# Mutating a nanobody against a Parcubacteria response regulator

The starting design is a 118-residue nanobody modelled against a helical patch of a response regulator from the Parcubacteria group, possibly one domain of that protein.

Target sequence: MNTKVKILIIEDDKDQIFMYRFKFEKEGFAFFSARTGAEGIKTAKTEKPDLILLDLILINESGVDILEKLKADEAVKNIPVIILTNLAKKELKARAQELGIVDFIIKTQILPAELVARVKKALKI

Starting nanobody: QVQLVESGGGLVQAGGSLRLSCAASGSNFSSYDMGWYRQAPGKQRDFLAVIFIKGGTFYADSVKGRFTISRDNAKNTAYLQMNSLKVEDTAVYYCAAMDDRDIDWRYWGQGTQVTVSS

Modelled complex:
Amino acid sequence: MNTKVKILIIEDDKDQIFMYRFKFEKEGFAFFSARTGAEGIKTAKTEKPDLILLDLILINESGVDILEKLKADEAVKNIPVIILTNLAKKELKARAQELGIVDFIIKTQILPAELVARVKKALKI
Amino acid sequence: QVQLVESGGGLVQAGGSLRLSCAASGSNFSSYDMGWYRQAPGKQRDFLAVIFIKGGTFYADSVKGRFTISRDNAKNTAYLQMNSLKVEDTAVYYCAAMDDRDIDWRYWGQGTQVTVSS
């Protein structure tokens, strides 16, 4: 039985969510999205994705705070997290690395097909 | 709640052009992202293009440069201008809509046939 690999993106921009969903679903992934940190944490608990894509730039909240909450929650802390963001501050990257992310990707430096490949590499698939 | 009706399909020779229309009724059209898909016999429904409420567009690689999506909010209509048509573009073409809160298509039209002859 082939069960689809599940990806959750936490991203507040609906148009970007659509673009990534299109690319990942075309590659056979199950794709979930959340536009807030609270929705993202809830969805991570209910859907139990195999990997989380997290933007550090979200409306009215810090993506680093969301990452801290994910890594502190026993139900979801072991889900690999890739940061996918245009926020390139050295201090934030260092903090995310301390929290145990598996990759840190700047959106303007990667094509969507390359992102799919990075996700497959992180999942060893 | 929105109802979508496609029109403008028909028979066209390869290399020709068609413009499809998607008329929306029963809703606030300006609040919807609009998209176009197609389905050839025995194939999955394929994404072609989307135009977002903020005006951005996104195209499938197979039609980029030949097809143009647009919208006229005053007429509650989305369009797909299809140029340089090929026999492989033969399909039933569907429009779709989703509102600002949706991240997947909620409403679909019934489709219009496009046939491209060689």
């Amino acid at each position: 039985m082939n069960t689809k690999v599940k990806i959750l993106i936490i991203e507040d921009d609906k148009d970007q969510i659509f673009m990534y969903r299109f690319k990942f679903e075309k590659e056979g992934f199950a794709f979930f999205s959340a536009r807030t940190g609270a929705e993202g944490i809830k969805t991570a608990k209910t859907e139990k994705p195999d990997l989380i894509l997290l933007d550090l730039i979200l409306i009215n909240e810090s993506g680093v705070d969301i990452l801290e909450k994910l890594k502190a929650d026993e139900a979801v802390k072991n889900i690999p997290v890739i940061i996918l963001t245009n926020l390139a501050k050295k201090e934030l990257k260092a903090r995310a690395q301390e929290l145990g992310i598996v990759d840190f990707i700047i959106k303007t430096q990667i094509l969507p097909a390359e992102l799919v490949a990075r996700v497959k590499k992180a999942l060893k698939i | 709640q929105v109802q979508l009706v496609e029109s403008g399909g028909g028979l066209v020779q390869a290399g020709g052009s068609l413009r499809l229309s998607c008329a929306a009724s029963g809703s606030n059209f300006s609040s919807y992202d609009m998209g176009w898909y197609r389905q050839a016999p025995g194939k999955q429904r394929d994404f072609l293009a989307v135009i977002f409420i903020k005006g951005g567009t996104f195209y499938a690689d197979s039609v980029k440069g030949r097809f143009t999506i647009s919208r006229d909010n005053a007429k509650n209509t989305a369009y797909l201008q299809m140029n340089s048509l090929k026999v492989e573009d033969t399909a039933v073409y569907y429009c779709a809509a989703m509102d600002d809160r949706d991240i997947d298509w909620r409403y679909w039209g019934q489709g219009t046939q496009v046939t491209v002859s060689s």

Numbering is sequential along each chain, not by an antibody scheme. Binder residues Phe47 (framework), Val50, Phe52 and Phe58 (CDR2), and Met98 and Trp105 (CDR3) surround target Phe18. Binder Asp33 (CDR1) forms a salt bridge with target Lys14, and CDR3 makes backbone hydrogen bonds to target Lys14 and Arg35.

All structures and binding outcomes here are computed, and none is measured. Each candidate is built on and compared with the template, the best design so far.

## Met98Asp/Asp102Gln

Is Met98Asp/Asp102Gln an upgrade over the template for binding?

Prediction: No, it's a downgrade. In the template, Met98 packs against target Lys14 and Phe18, and Asp102 makes a backbone hydrogen bond to Lys14. The candidate has no reliable pose. A short, charged aspartate may cover Phe18 poorly, but either mutation could be responsible.

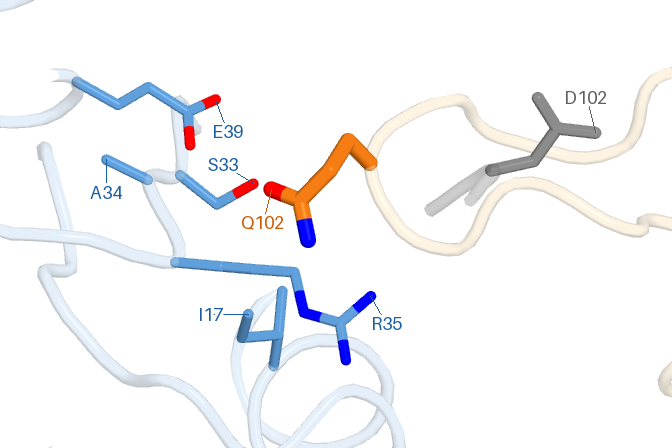
Asp102Gln overlaid on the template's pose near target Ile17, Ser33 and Arg35, with the old side chain gray, the new one orange and target residues blue. Throughout, dashed lines are the polar contacts of just the one model drawn; only those that persist from model to model count as bonds in the text.

## Val50Gly/Asp100Ala

If you try Val50Gly/Asp100Ala, what outcome for binding would you anticipate?

Prediction: A steep decline. The template's Val50 touches target Phe18, and Asp100 has a backbone hydrogen bond to target Arg35. The mutant cannot be placed with confidence. Glycine plausibly leaves a gap beside Phe18, though its effect is not separated from the alanine's.

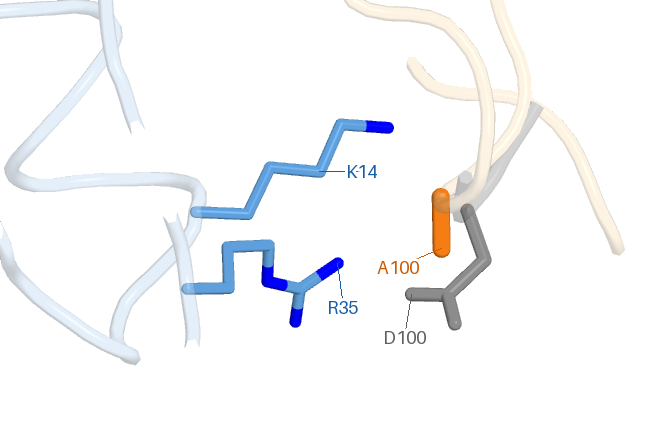
Asp100Ala overlaid on the template's pose, with target Lys14 and Arg35.

## Met34Ile/Ile103Leu

Gain, loss or no change from Met34Ile/Ile103Leu?

Prediction: Gain. Position 34 in CDR1 makes no lasting target contact with either residue. Ile103 in CDR3 grazes target Arg21 and Ser33, and leucine grazes Lys14 as well, while binder Asp100 loses its backbone hydrogen bond to Arg35. These contacts do not explain the gain. Both mutations enter the template.

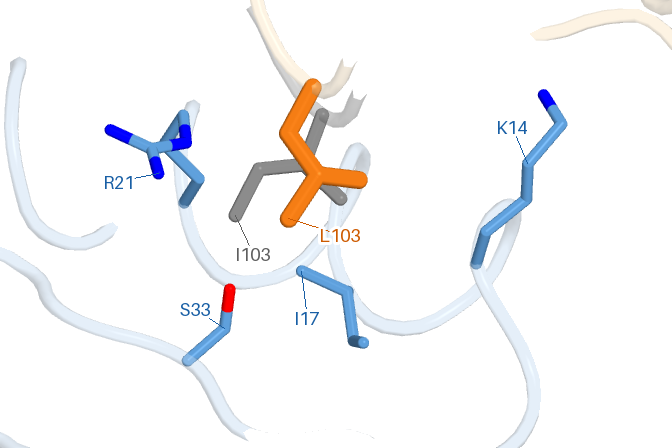
Ile103Leu with target Lys14, Ile17, Arg21 and Ser33.

## Asp33Arg

Does Asp33Arg leave binding unchanged?

Prediction: No, binding goes down. Asp33 pairs with target Lys14 while sitting near the like-charged target Asp15. Arginine switches the salt bridge to Asp15, and binder Asp100 gains a backbone hydrogen bond to Lys14. The trade suggests that a short acid paired with Lys14 suits this spot better.

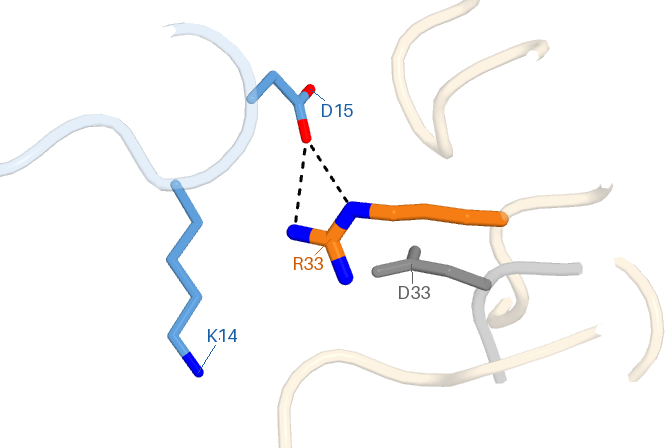
Asp33Arg with target Lys14 and Asp15.

## Trp105Tyr

If I introduce Trp105Tyr, does binding go down?

Prediction: Yes, it drops. Both side chains pack against target Phe18, so the contact survives. Tryptophan's broader double ring probably offers more nonpolar surface than tyrosine can.

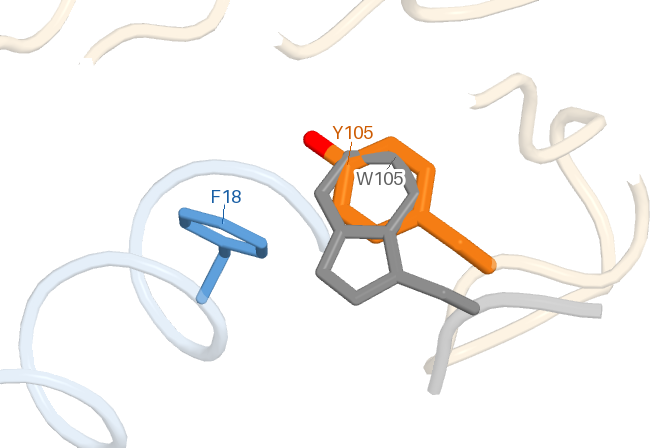
Trp105Tyr with target Phe18.

## Met98Tyr/Arg101Ser

Is Met98Tyr/Arg101Ser an upgrade for binding?

Prediction: No, it's a major downgrade. Met98 rests on target Phe18, whereas Arg101, also in CDR3, has no stable target contact. The candidate's placement is uncertain. A rigid ring may fit badly where a flexible chain lies, although the serine could also alter the loop.

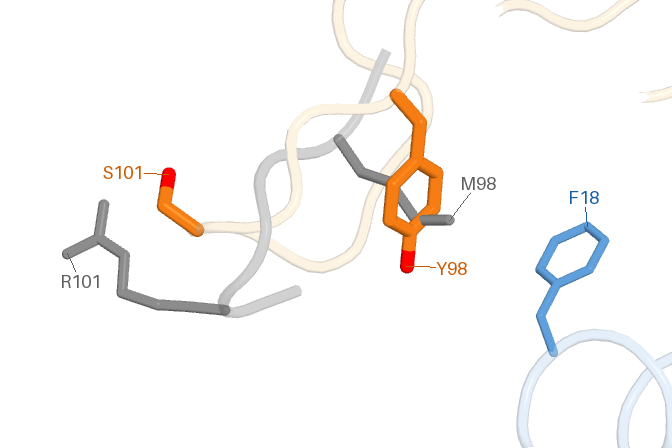
Met98Tyr/Arg101Ser with target Phe18.

## Phe52Tyr

What would you anticipate for binding from Phe52Tyr?

Prediction: A sharp decline. Phe52 packs against target Asp15 and Phe18, and adding just a hydroxyl leaves no dependable pose. The site may be too snug for the extra atom, or may bury it without a hydrogen-bond partner.

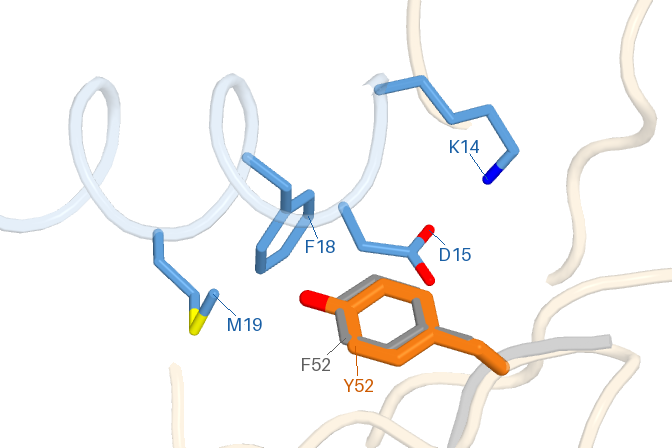
Phe52Tyr overlaid on the template's pose, with target Lys14, Asp15, Phe18 and Met19.

## Asp33Asn/Phe52Tyr

Gain, loss or no change from Asp33Asn/Phe52Tyr?

Prediction: A large loss. Asparagine removes the charge that Asp33 presents to target Lys14, and tyrosine again replaces the ring against target Asp15 and Phe18. No convincing pose emerges. Phe52Tyr alone does similar damage, so this says little about asparagine.

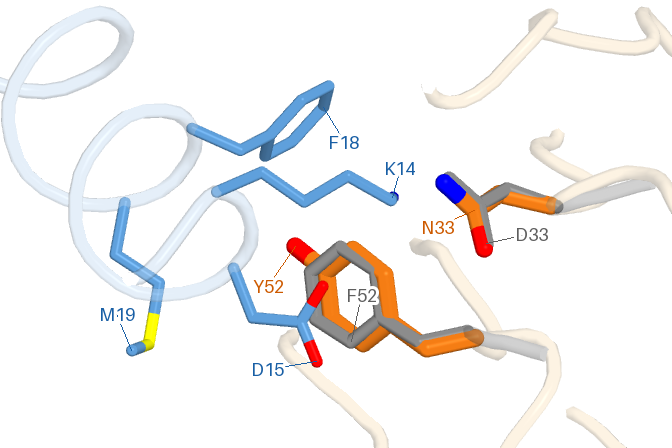
Asp33Asn/Phe52Tyr overlaid on the template's pose, with target Lys14, Asp15, Phe18 and Met19.

## Phe58Ile

Does Phe58Ile leave binding unchanged?

Prediction: No, binding falls a long way. The template's Phe58 lies across target Phe18, Met19, Phe22 and Lys23, and with isoleucine the complex is poorly defined. Being hydrophobic seems insufficient here: a smaller, branched side chain probably cannot span the surface that a flat ring covers.

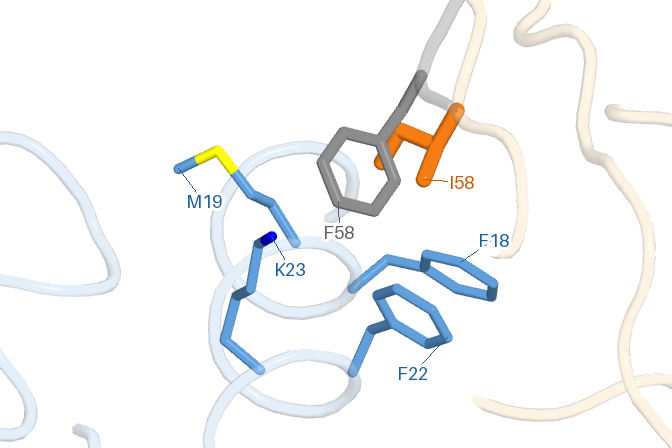
Phe58Ile with target Phe18, Met19, Phe22 and Lys23.

## Phe52Arg/Trp105Tyr

If I introduce Phe52Arg/Trp105Tyr, does binding go down?

Prediction: Yes, it drops steeply. Both original rings pack on target Phe18, and the mutant finds no reliable position. Arginine could in principle pair with target Asp15, but gives up the phenyl ring. The drop exceeds that of Trp105Tyr alone, suggesting that arginine adds to the harm.

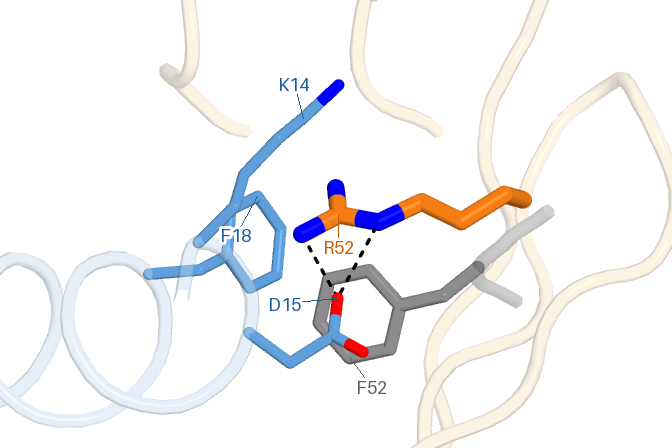
Phe52Arg with target Lys14, Asp15 and Phe18.

## Gly56Ser/Asp99Thr

Is Gly56Ser/Asp99Thr an upgrade over the template for binding?

Prediction: Yes, it's an upgrade. Neither Gly56 in CDR2 nor Asp99 in CDR3 holds a steady contact in this template. The new serine brushes target Asp15, and the threonine brushes target Lys14. Such light contacts explain little, and neither mutation can be credited alone. Both are carried forward.

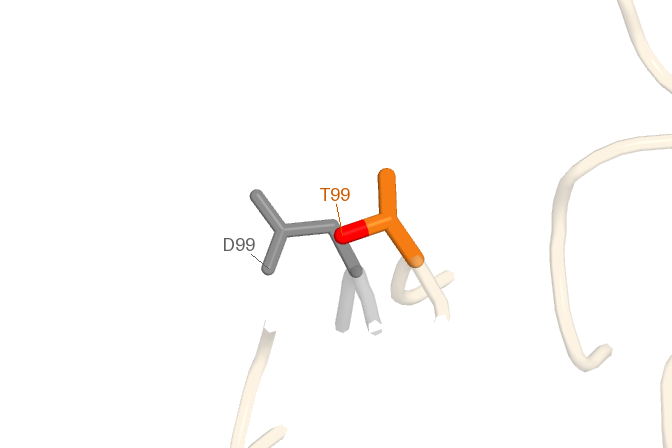
Asp99Thr, with no target residue near enough to be drawn.

## Phe52Arg/Asp100Tyr

If you try Phe52Arg/Asp100Tyr, what do you expect for binding?

Prediction: A severe decline. Phe52 packs on target Asp15 and Phe18, while Asp100 only skims target Lys14 and Arg35. The candidate's pose is unresolved. Losing the Phe52 ring is the likelier cause, though removing an acid near two basic residues may contribute.

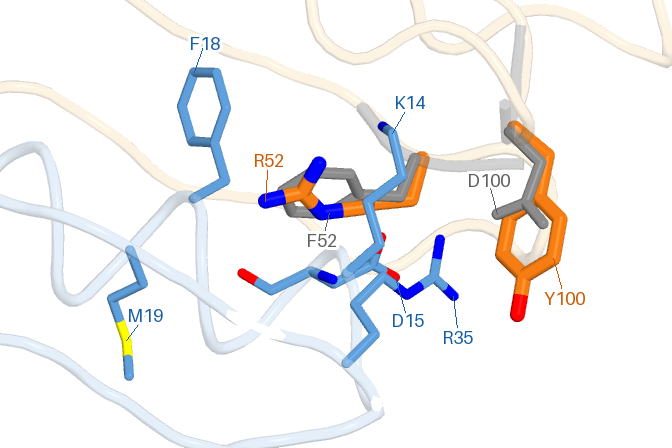
Phe52Arg/Asp100Tyr overlaid on the template's pose, with target Lys14, Asp15, Phe18, Met19 and Arg35.

## Met98Arg

Gain, loss or no change from Met98Arg?

Prediction: Gain. Methionine packs against target Lys14 and Phe18. Arginine keeps the Phe18 contact and adds a hydrogen bond to the Lys14 backbone. Its long, flexible stem probably stands in for methionine, and the new bond appears to outweigh the repulsion from Lys14's nearby positive charge. Arg98 joins the template.

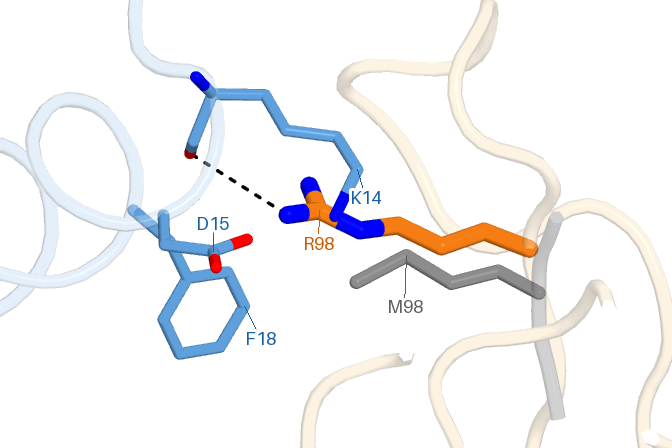
Met98Arg with target Lys14, Asp15 and Phe18.

## Phe52Ser/Asp104Tyr

Does Phe52Ser/Asp104Tyr leave binding unchanged?

Prediction: No, binding goes down sharply. Asp104 in CDR3 has no consistent target contact, whereas Phe52 covers target Asp15 and Phe18. The mutant has no trustworthy pose. A small, polar serine probably leaves that surface uncovered, though the tyrosine's share is unknown.

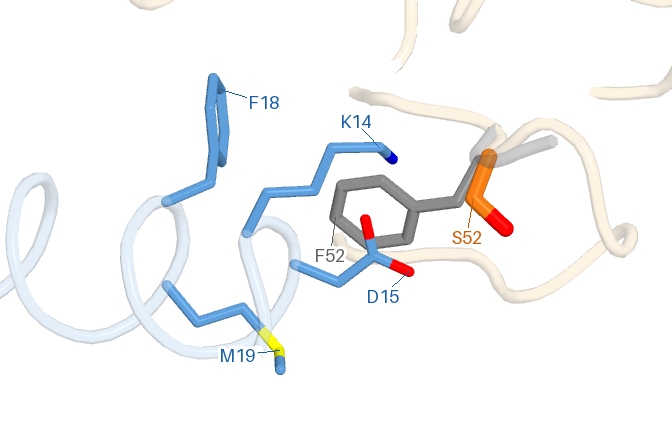
Phe52Ser overlaid on the template's pose, with target Lys14, Asp15, Phe18 and Met19.

## Asp33Tyr/Trp105Tyr

If I introduce Asp33Tyr/Trp105Tyr, does binding go down?

Prediction: Yes, it drops heavily. Tyrosine cannot reproduce Asp33's salt bridge to target Lys14, and the ring at 105, beside target Phe18, shrinks. How the candidate sits is unclear. Trp105Tyr alone costs less on an earlier template, so losing the acid probably matters too.

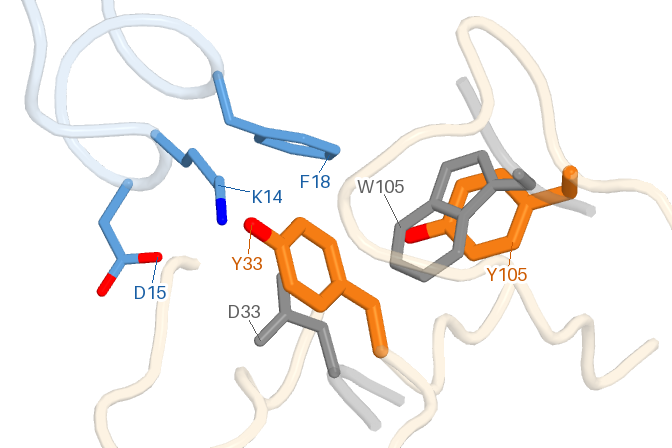
Asp33Tyr/Trp105Tyr with target Lys14, Asp15 and Phe18.

## Asp33Phe/Leu103Val

Is Asp33Phe/Leu103Val an upgrade for binding?

Prediction: No, it's a substantial downgrade. In this template, Asp33 pairs with target Lys14 and Leu103 packs against target Ile17. The candidate cannot be positioned reliably. Phenylalanine puts a nonpolar ring beside charged residues, and valine may fall short of Ile17; either could hurt.

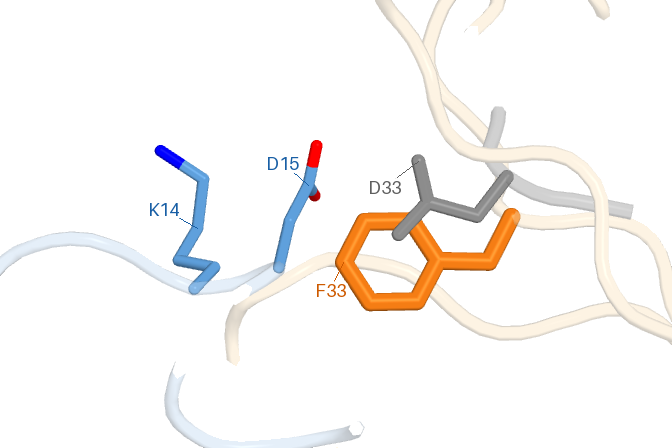
Asp33Phe with target Lys14 and Asp15.

## Phe52Leu/Asp104Asn

What outcome for binding would you anticipate from Phe52Leu/Asp104Asn?

Prediction: A marked decline, with no credible pose. Asp104 makes no regular target contact, so suspicion falls mainly on position 52. Leucine stays nonpolar but may lack the flat face that phenylalanine lays against target Asp15 and Phe18.

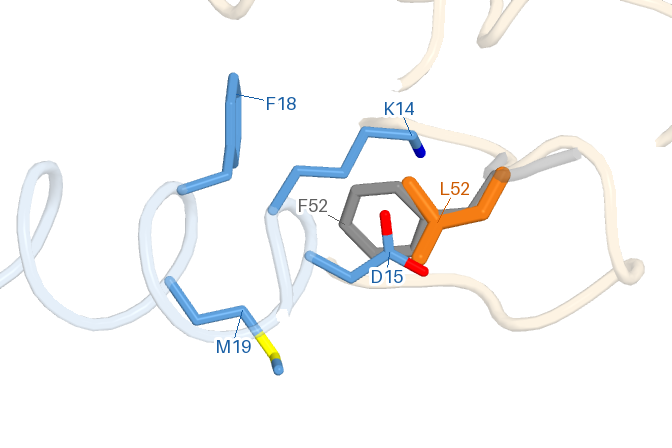
Phe52Leu overlaid on the template's pose, with target Lys14, Asp15, Phe18 and Met19.

## Phe52Asn/Arg98Tyr

Gain, loss or no change from Phe52Asn/Arg98Tyr?

Prediction: A heavy loss. Both original residues touch target Phe18, and Arg98 also hydrogen-bonds to the target Lys14 backbone. The model settles on no clear arrangement. Asparagine removes a ring and tyrosine replaces a flexible chain, and their effects cannot be separated.

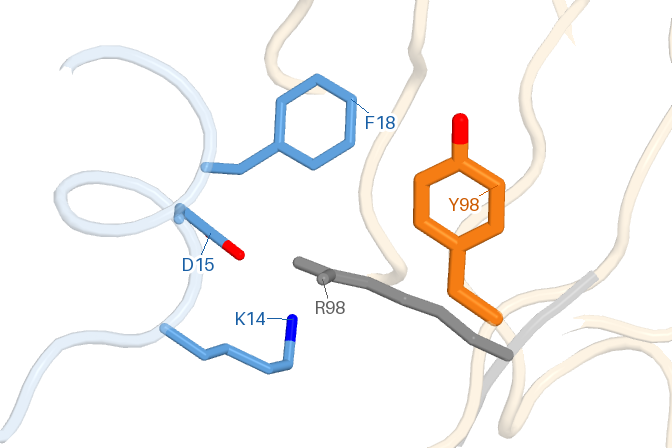
Arg98Tyr overlaid on the template's pose, with target Lys14, Asp15 and Phe18.

## The final design

The best design carries Met34Ile/Gly56Ser/Met98Arg/Asp99Thr/Ile103Leu. It is predicted to bind far better than the starting nanobody, with moderate confidence in the modelled interface.

Final nanobody: QVQLVESGGGLVQAGGSLRLSCAASGSNFSSYDIGWYRQAPGKQRDFLAVIFIKGSTFYADSVKGRFTISRDNAKNTAYLQMNSLKVEDTAVYYCAARTDRDLDWRYWGQGTQVTVSS

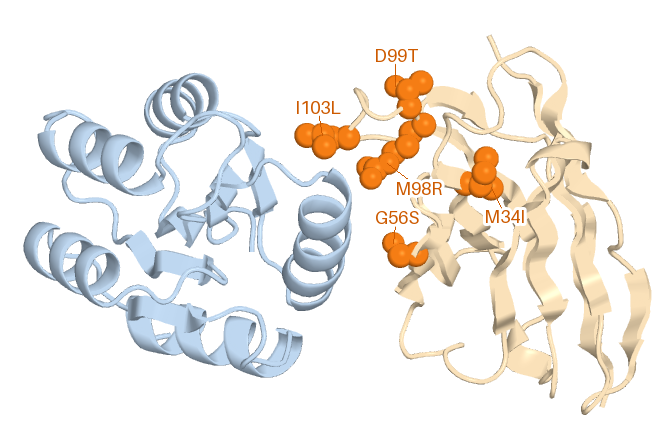
The whole final complex, with the target pale blue, the binder pale orange and side chains that differ from the start as orange spheres.

## What this target wants from a binder

The predictions favor a nonpolar, largely aromatic cradle around target Phe18, made of binder Phe47, Val50, Phe52, Phe58 and Trp105, with Phe47 and Phe58 also reaching target Phe22. Single mutations support phenylalanine at 52 and 58 and tryptophan at 105. Val50 is changed only as part of a pair, and Phe47 is untested.

Around the cradle, they favor an acid at binder position 33 for target Lys14, and a long, flexible side chain at 98, ideally arginine, that touches Phe18 and bonds to the Lys14 backbone. In the final model, binder Lys54 also forms salt bridges with target Asp13 and Asp15, Asp100 makes a backbone hydrogen bond to target Arg35, and Leu103 packs on target Ile17, though none of these is tested alone.

The predictions argue against shrinking the rings or adding polar groups to them, and against reversing or removing the charge at 33. Aspartate and tyrosine at 98 also appear only in candidates expected to bind worse, though always beside another mutation.